# Mutating a nanobody against a Bacteroidaceae protein

The target is a carboxypeptidase-like regulatory domain-containing protein from Bacteroidaceae, possibly just one domain of it. The site consists of strands and adjoining loops, where polar side chains and exposed backbone lie beside hydrophobic residues.

Target sequence: MVVAANESSSPHADAIESILQQKTINGKVLDATGEPIIGANVLVKGTTNGTITDIDGKFTLNVPTECVLQISYIGFNTQEIKVTS

Starting nanobody (VHH): QVQLQESGGGLVQAGGSLRLSCAASGRSLNSYVIGWFRQAPGKEREFVAAIVWSRGNTYDADSVKGRFAISRDNAKNTVYLQMNSLKPEDTAVYYCAAVRLGRQFNDAEPYAYWGQGTQVTVSS

This is the structural model for those sequences.
């Protein structure tokens, strides 16, 4: 399971970052052959902050600037991705 | 377009149980997460629980974990919230809502479709 994530930029996010330490990320979850994994769980570890990947394997999630994402799907080992500033 | 209708709310004594229902119509729910939110007077809507319709995965807020259980019935196109060990703090209007896959499910903002709400009142 391969996970790719990008930070989406926002003028409002810069002001909030100094106060709330949050950012919006966009990501994509693929299997070993490069095919999107639909319905994969993407959670901020230890929380209910999360999403489920769409038909293209994509997700959008507001996360703390420093956190760990847990990506899981039946039949795959859960992956943890460290998100840093 | 998804239409959602809650039912099952009412008055119950602390320690009691209620089961809320959310009947859905309009289109297939296979691309949706169905969530329950609640709003007490003077407070923001709070995430309670969610279920991924197609897969049946569930997620519970810490405040209700172990007491509430979300489930679904595919044949009836209905989501349920079983509420046990109710406390006065659970008093609120409960809403069901739907959000597309790929969006954050524990936040009210991405949810596109909402029911009208059902009142739950827990007396001490």
């Amino acid at each position: 399971m391969v996970v790719a994530a990008n930070e989406s930029s926002s003028p409002h996010a810069d002001a909030i970052e100094s106060i709330l330490q949050q950012k919006t990320i966009n990501g994509k979850v693929l299997d070993a052959t490069g095919e999107p994994i639909i319905g994969a769980n993407v959670l901020v570890k230890g929380t209910t902050n999360g999403t489920i990947t769409d038909i293209d394997g994509k997700f959008t999630l507001n996360v703390p600037t420093e956190c760990v994402l847990q990506i899981s799907y039946i039949g795959f080992n859960t992956q943890e991705i460290k998100v840093t500033s | 377009q998804v239409q959602l209708q809650e039912s099952g709310g009412g008055l119950v004594q602390a320690g009691g149980s209620l089961r809320l229902s959310c009947a859905a119509s309009g289109r297939s729910l296979n691309s949706y997460v169905i969530g329950w939110f609640r709003q007490a007077p003077g407070k923001e809507r709070e995430f309670v629980a969610a279920i991924v319709w197609s897969r049946g995965n569930t997620y519970d807020a810490d405040s209700v974990k172990g007491r509430f259980a979300i489930s679904r019935d595919n044949a009836k196109n209905t989501v349920y919230l079983q509420m046990n060990s109710l406390k006065p703090e659970d008093t609120a209007v409960y809403y069901c809502a739907a959000v597309r896959l790929g969006r954050q499910f524990n936040d009210a903002e991405p949810y596109a479709y909402w029911g009208q709400g059902t009142q739950v009142t827990v007396s001490s």

All structures and binding changes here come from computer prediction, not from measurement. Residues are numbered sequentially along each chain, without an antibody numbering scheme. Target residues are always marked as such; all others are the binder's. Each candidate is made from the parent sequence, meaning the best design so far.

## Candidate 1: R55Q

In CDR2, R55 hydrogen-bonds to the backbone of target G39 and rests against target Y73. Would R55Q help or hurt the interaction?

Prediction: Help. Q55 keeps the backbone bond and lies against target G39 instead of Y73. A shorter, neutral side chain may fit this spot more comfortably. The mutation is carried forward.

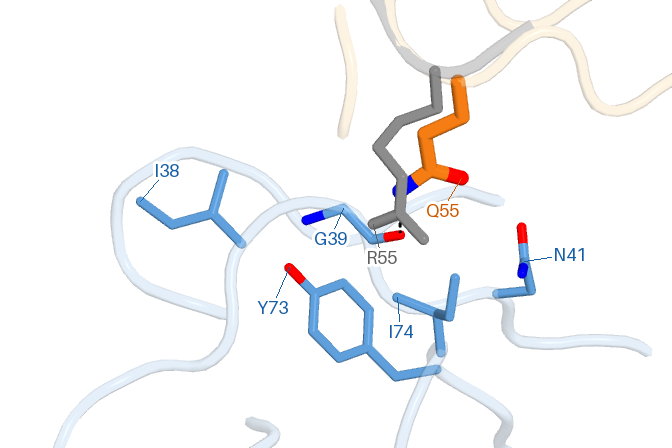
R55Q near target G39, N41 and Y73, with the old side chain gray, the new one orange and target residues blue. The close-ups each come from a single predicted structure, whose polar contacts are dashed; the text goes by what most predictions agree on, which may be fewer bonds.

## Candidate 2: L101Y and N106D

In CDR3, L101 touches target I52 and D54, while N106 contacts target T48 and N49, bonding to the former's backbone. Will the target be bound less tightly after L101Y and N106D?

Prediction: No, far more tightly. Y101 also reaches target G39 and T53, and D106 hydrogen-bonds to the target's T48 side chain and N49 backbone. Framework F47 meets target T48 and Q55 bonds to target N41, though Q55 stops packing against target G39 and F105 against target I52. The broader ring and rearranged bonds may both contribute. Both mutations join the parent sequence.

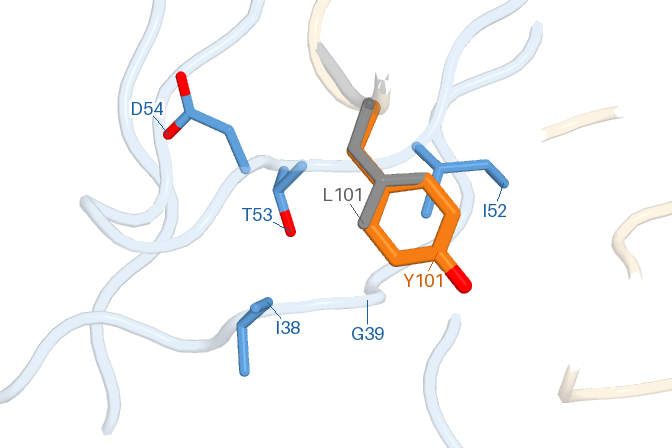
L101Y beside target I38, G39, I52, T53 and D54.

## Candidate 3: Y59I

Y59 in CDR2 hydrogen-bonds to target N41 and leans on target L43. Is Y59I an upgrade?

Prediction: No, a large downgrade, and the binder can no longer be placed reliably. Isoleucine lacks tyrosine's reach and hydroxyl, which probably matter here.

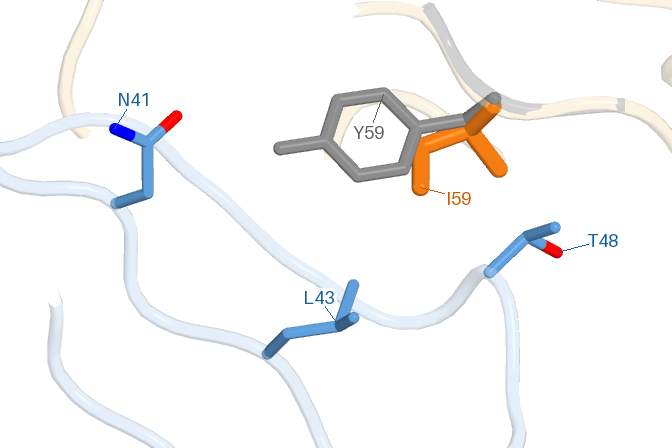
Y59I overlaid on the parent's pose, near target N41, L43 and T48.

## Candidate 4: V52Y and D106E

V52 in CDR2 touches target I52, and D106 bonds to target T48 and N49. Suppose V52Y and D106E were introduced. What would happen to binding?

Prediction: It would probably weaken greatly. No dependable complex emerges. Both side chains grow, so either might overfill a close fit.

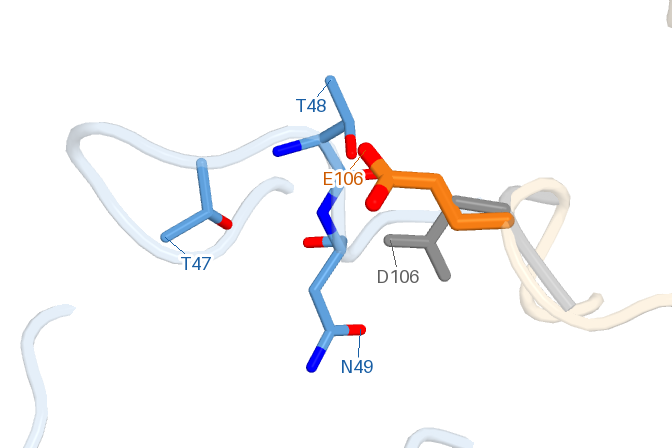
D106E overlaid on the parent's pose, near target T47, T48 and N49.

## Candidate 5: Q104L and F105W

In CDR3, Q104 bonds to the target's N49 side chain and N62 backbone and touches its L61. F105 lies against target G50 and T51, pairing backbones with the glycine. Would Q104L and F105W help or hurt?

Prediction: Hurt, severely, leaving the binding position uncertain. Leucine cannot make glutamine's side-chain bonds and tryptophan may be too bulky, but their effects cannot be separated.

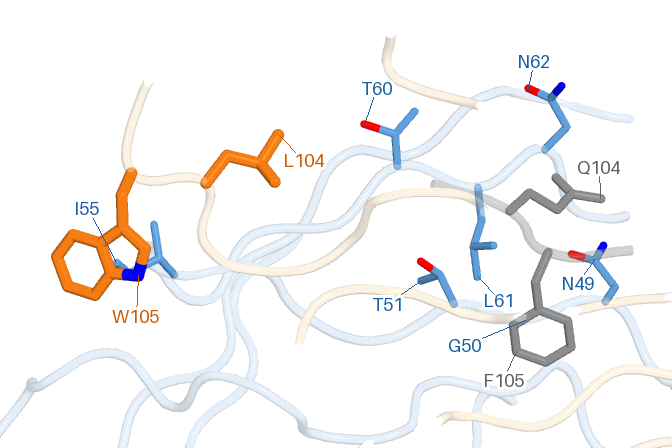
Q104L and F105W overlaid on the parent's pose, near target N49, G50, T51 and N62.

## Candidate 6: P110Q

P110 in CDR3 has no consistent contact with the target. Will the target be bound less tightly after P110Q?

Prediction: No, about equally tightly. Q110 makes no lasting contact either, which likely explains the indifference. The parent sequence stays unchanged.

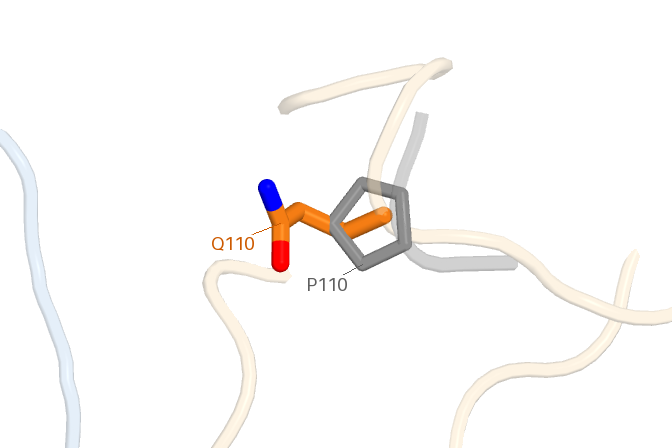
P110Q, with no target residue near enough to draw.

## Candidate 7: Q55V and Q104N

Q55 hydrogen-bonds to target G39 and N41, and Q104 to target N49 and N62. Is Q55V with Q104N an upgrade?

Prediction: No, a major downgrade, without a trustworthy pose. Valine has no side-chain amide and asparagine holds its amide closer in, so either mutation could break bonds.

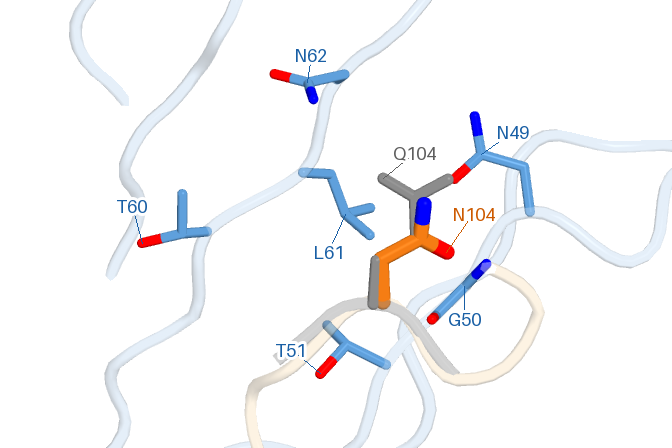
Q104N overlaid on the parent's pose, near target N49, L61 and N62.

## Candidate 8: R103N and F105G

The backbone of R103 in CDR3 bonds to target T51, while F105 covers target G50 and T51. Suppose R103N and F105G were introduced. How would binding respond?

Prediction: It would probably weaken sharply, with no clear placement on the target. Glycine removes the ring and may loosen the loop, although R103N could share responsibility.

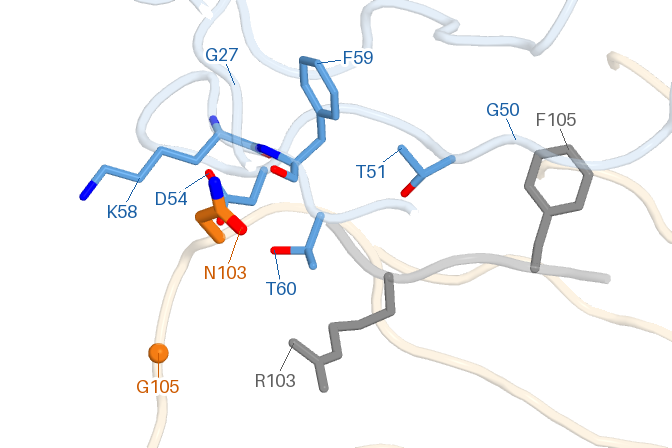
R103N and F105G overlaid on the parent's pose, near target G50, T51 and T60.

## Candidate 9: Y101D and R103I

Y101 spans target G39, I52, T53 and D54, and the R103 backbone bonds to target T51. Would Y101D and R103I help or hurt?

Prediction: Hurt, and by a lot. The complex becomes uncertain. Aspartate could be repelled by target D54, and branched isoleucine could restrict the loop's shape.

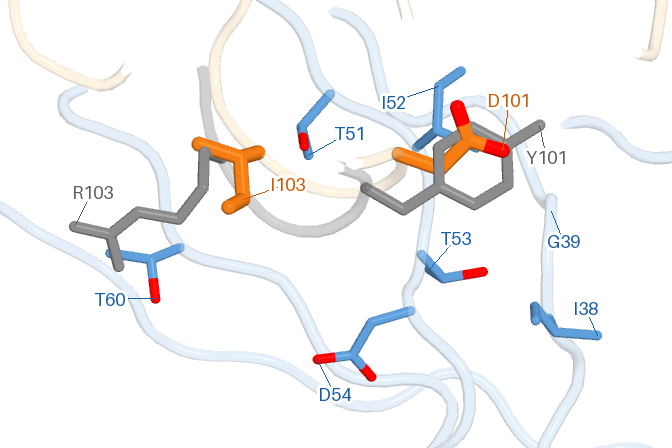
Y101D and R103I overlaid on the parent's pose, near target T51, I52 and D54.

## Candidate 10: Y101W and F105Q

Y101 covers the patch around target I52, and F105 rests on target G50 and T51. Will the target be bound less tightly after Y101W and F105Q?

Prediction: Yes, much less tightly, with no reliable arrangement to inspect. An oversized ring at 101, a missing ring at 105, or both could be the cause.

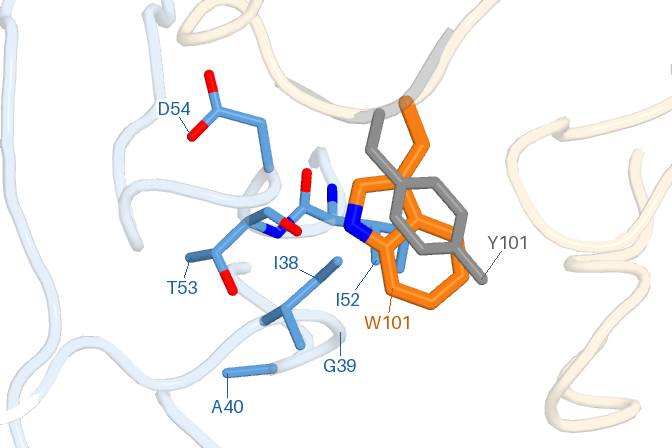
Y101W overlaid on the parent's pose, near target G39, I52, T53 and D54.

## Candidate 11: Q55G and Y101L

Q55 bonds to target G39 and N41, while Y101 lies across target G39 and I52 through D54. Is Q55G with Y101L an upgrade?

Prediction: No, a steep downgrade, and the pose is in doubt. Glycine removes the bonding side chain, and leucine probably covers less surface. Since the starting design docks with L101, that reversal may not be the whole explanation.

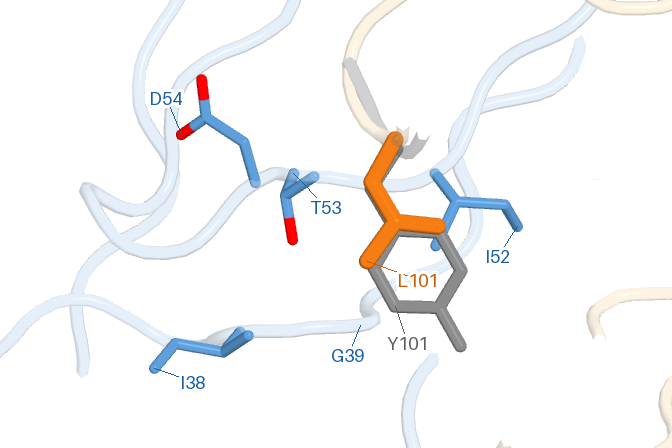
Y101L beside target I38, G39, I52, T53 and D54.

## Candidate 12: S31Q and P110Q

Neither S31 in CDR1 nor P110 touches the target consistently. Suppose S31Q and P110Q were introduced. What would happen to binding?

Prediction: It would likely improve. Q31 reaches target I38, which Y101 now touches too, and Q104 settles against target N49. Q110 still lacks a regular contact and changes little alone, so the longer side chain at 31 is the likelier cause. Both mutations join the parent sequence.

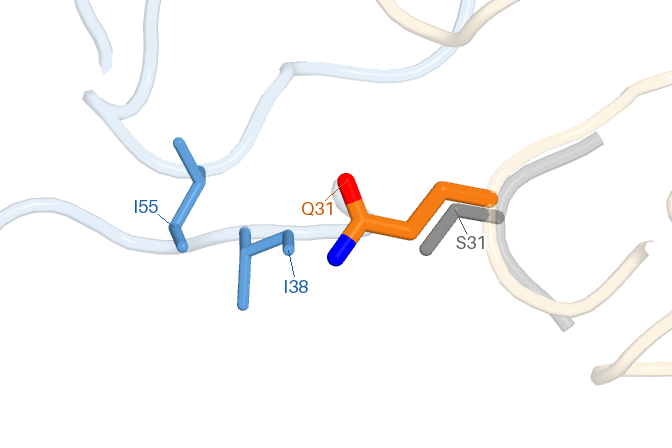
S31Q beside target I38 and I55.

## Candidate 13: G102E and F105W

G102 in CDR3 makes backbone-to-backbone hydrogen bonds with target I52 and T60, as F105 does with target G50. Would G102E and F105W help or hurt?

Prediction: Hurt, badly, with no credible docking. The close backbone pairing may leave no room for a side chain at 102. However, F105W also appears in candidate 5 and could contribute to both losses.

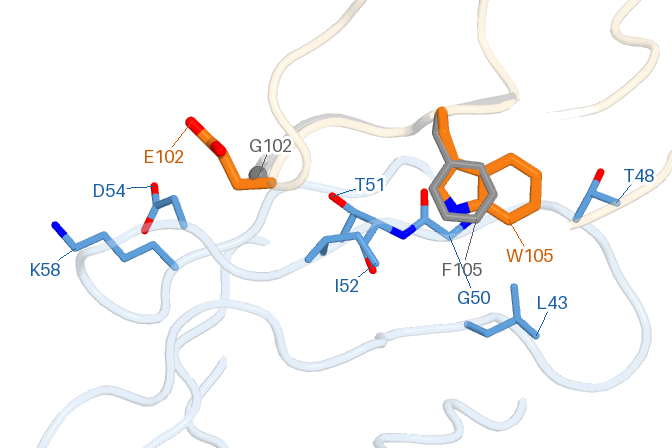
G102E and F105W overlaid on the parent's pose, near target G50, T51, I52 and D54.

## Candidate 14: Y101R

Y101 now contacts target I38, G39, I52, T53 and D54. Will the target be bound less tightly after Y101R?

Prediction: Yes, far less tightly. R101 retains only target I52 and D54. Q31 loses target I38, and Q55 and N57 lose their bonds to target N41. A positive charge near the target's aspartate apparently cannot replace a flat ring's coverage.

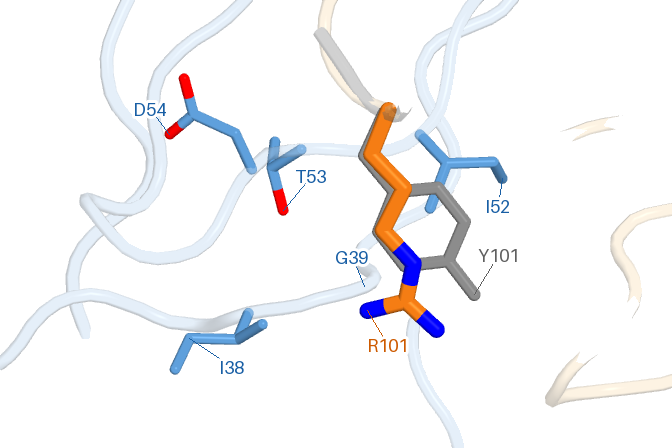
Y101R beside target I38, G39, I52, T53 and D54.

## Candidate 15: V33I and Q55L

V33 in CDR1 only grazes target I52, and Q55 bonds to target G39 and N41. Is V33I with Q55L an upgrade?

Prediction: No, a downgrade. I33 presses against target I52 and F105 gains target T48, but L55 merely touches target G39, and N57 also loses its bond to target N41. The lost hydrogen bonds seem to outweigh the added packing.

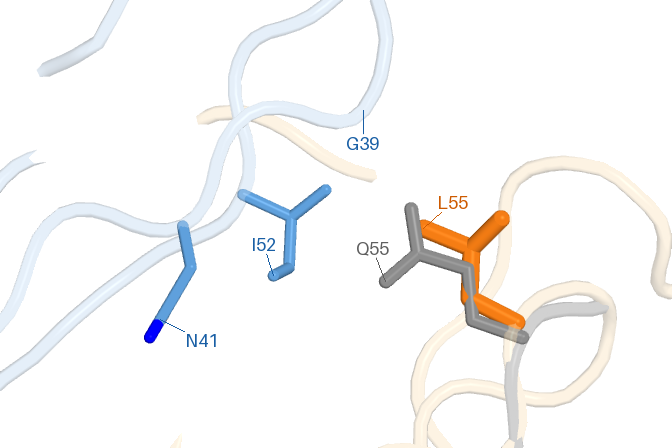
Q55L beside target G39, N41 and I52.

## Candidate 16: V52I and N57Y

In CDR2, V52 touches target I52 and N57 bonds to target N41. Suppose V52I and N57Y were introduced. How would binding change?

Prediction: It would probably weaken a great deal. The new isoleucine keeps valine's contact, but Y57 only brushes target I74, and neither it nor Q55 bonds to target N41. Disruption of this polar cluster is a plausible cause, though neither mutation is tested alone.

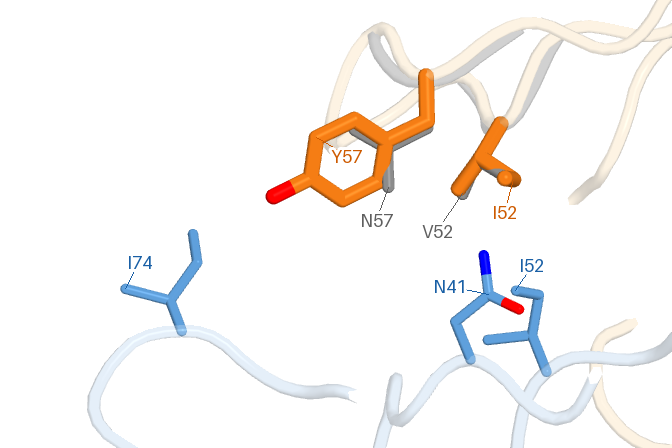
V52I and N57Y beside target N41, I52 and I74.

## Candidate 17: Q55L and R103Y

Q55 bonds to target G39 and N41, and the R103 backbone to target T51. Would Q55L and R103Y help or hurt?

Prediction: Hurt, heavily. Y103 preserves the backbone bond, but L55 rests on target G39 without hydrogen bonds, and Q104 stops packing against target N49. The missing bonds probably matter, yet the contacts do not clearly explain a larger drop than in candidate 15.

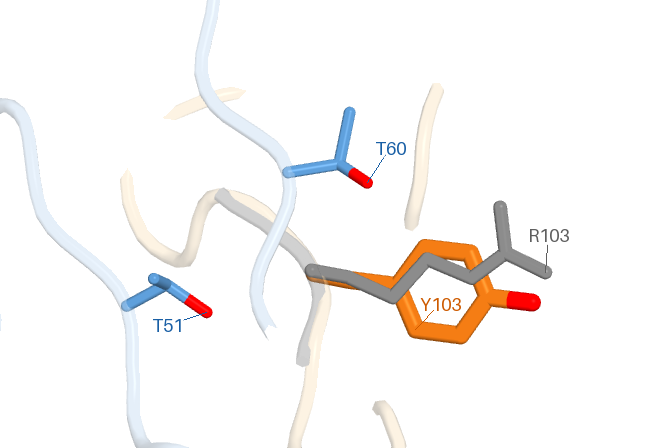
R103Y beside target T51 and T60.

## Candidate 18: Y59L and Y101M

Y59 engages target N41 and L43, while Y101 bridges target I38 and G39 to I52 through D54. Will the target be bound less tightly after Y59L and Y101M?

Prediction: Yes, much less tightly, and the binder's position is unresolved. Both mutations remove a ring and a hydroxyl, and candidates 3 and 14 suggest that losing either tyrosine could suffice.

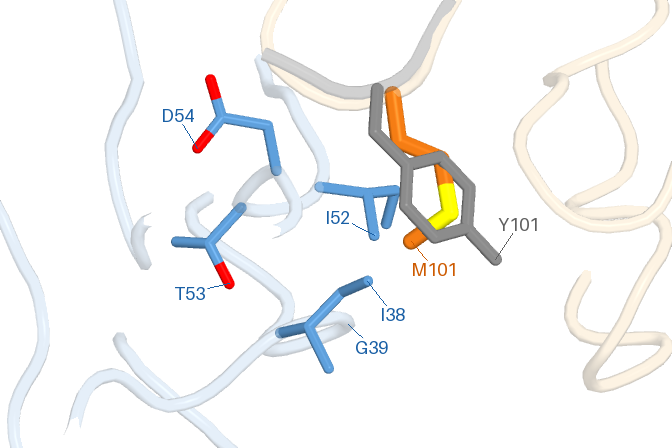
Y101M overlaid on the parent's pose, near target I38, I52 and D54.

## Candidate 19: F105E

F105 pairs backbones with target G50 and lies over target G50 and T51. Is F105E an upgrade?

Prediction: No, a severe downgrade, with no convincing pose. Glutamate could in principle make the same backbone bond, so the side chain appears important. A flexible, charged group probably sits poorly where the ring lies against glycine.

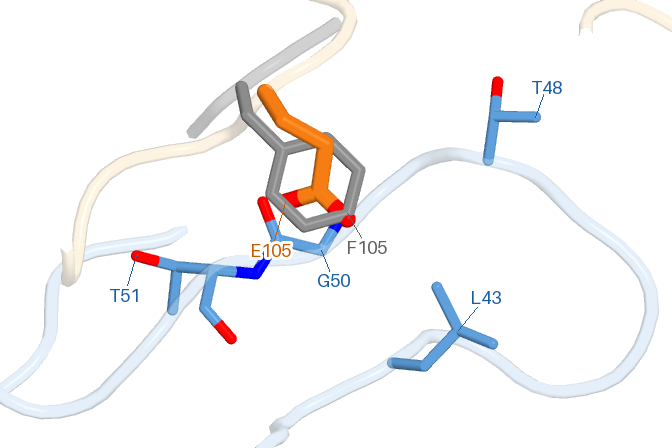
F105E overlaid on the parent's pose, near target L43, T48, G50 and T51.

## What does this target want from a binder?

The best design is candidate 12, carrying S31Q, R55Q, L101Y, N106D and P110Q. Its predicted binding is far better than the starting nanobody's, and its interface is modelled with confidence.

Final sequence: QVQLQESGGGLVQAGGSLRLSCAASGRSLNQYVIGWFRQAPGKEREFVAAIVWSQGNTYDADSVKGRFAISRDNAKNTVYLQMNSLKPEDTAVYYCAAVRYGRQFDDAEQYAYWGQGTQVTVSS

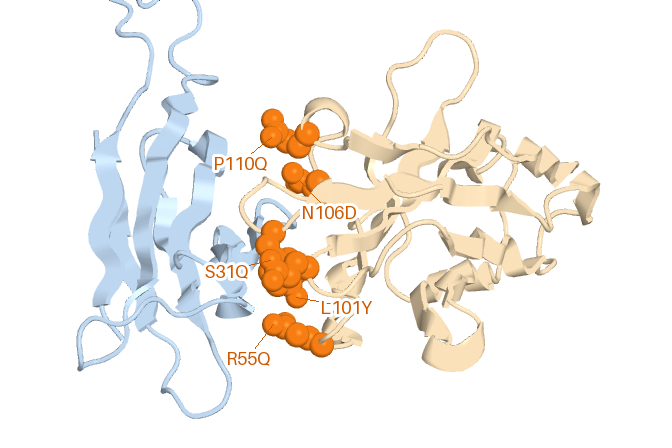
The final complex, with the target pale blue, the binder pale orange and side chains that differ from the start as orange spheres.

The predictions favor a CDR3 whose backbone, at G102, R103 and F105, hydrogen-bonds along the target strand from G50 to I52. They prefer tyrosine at 101 for broad coverage and phenylalanine at 105 over target G50 and T51. Glycine at 102 and the polar Q104 and D106, near target N49, also appear suitable, though these positions are changed only in paired mutations.

In CDR2, the predictions favor hydrogen-bonding side chains, Q55, N57 and Y59, gathered around target N41, with the small hydrophobic V52 against target I52. At the edges, Q31 reaches target I38 and F47 meets target T48, while position 110 accepts proline or glutamine.

They argue against replacing the rings at 59, 101 or 105, especially with charged groups at the latter two, and against trading hydrogen bonds for hydrophobic bulk. Enlarging side chains in the closely fitted center also looks unfavorable, although that evidence comes mostly from combined mutations.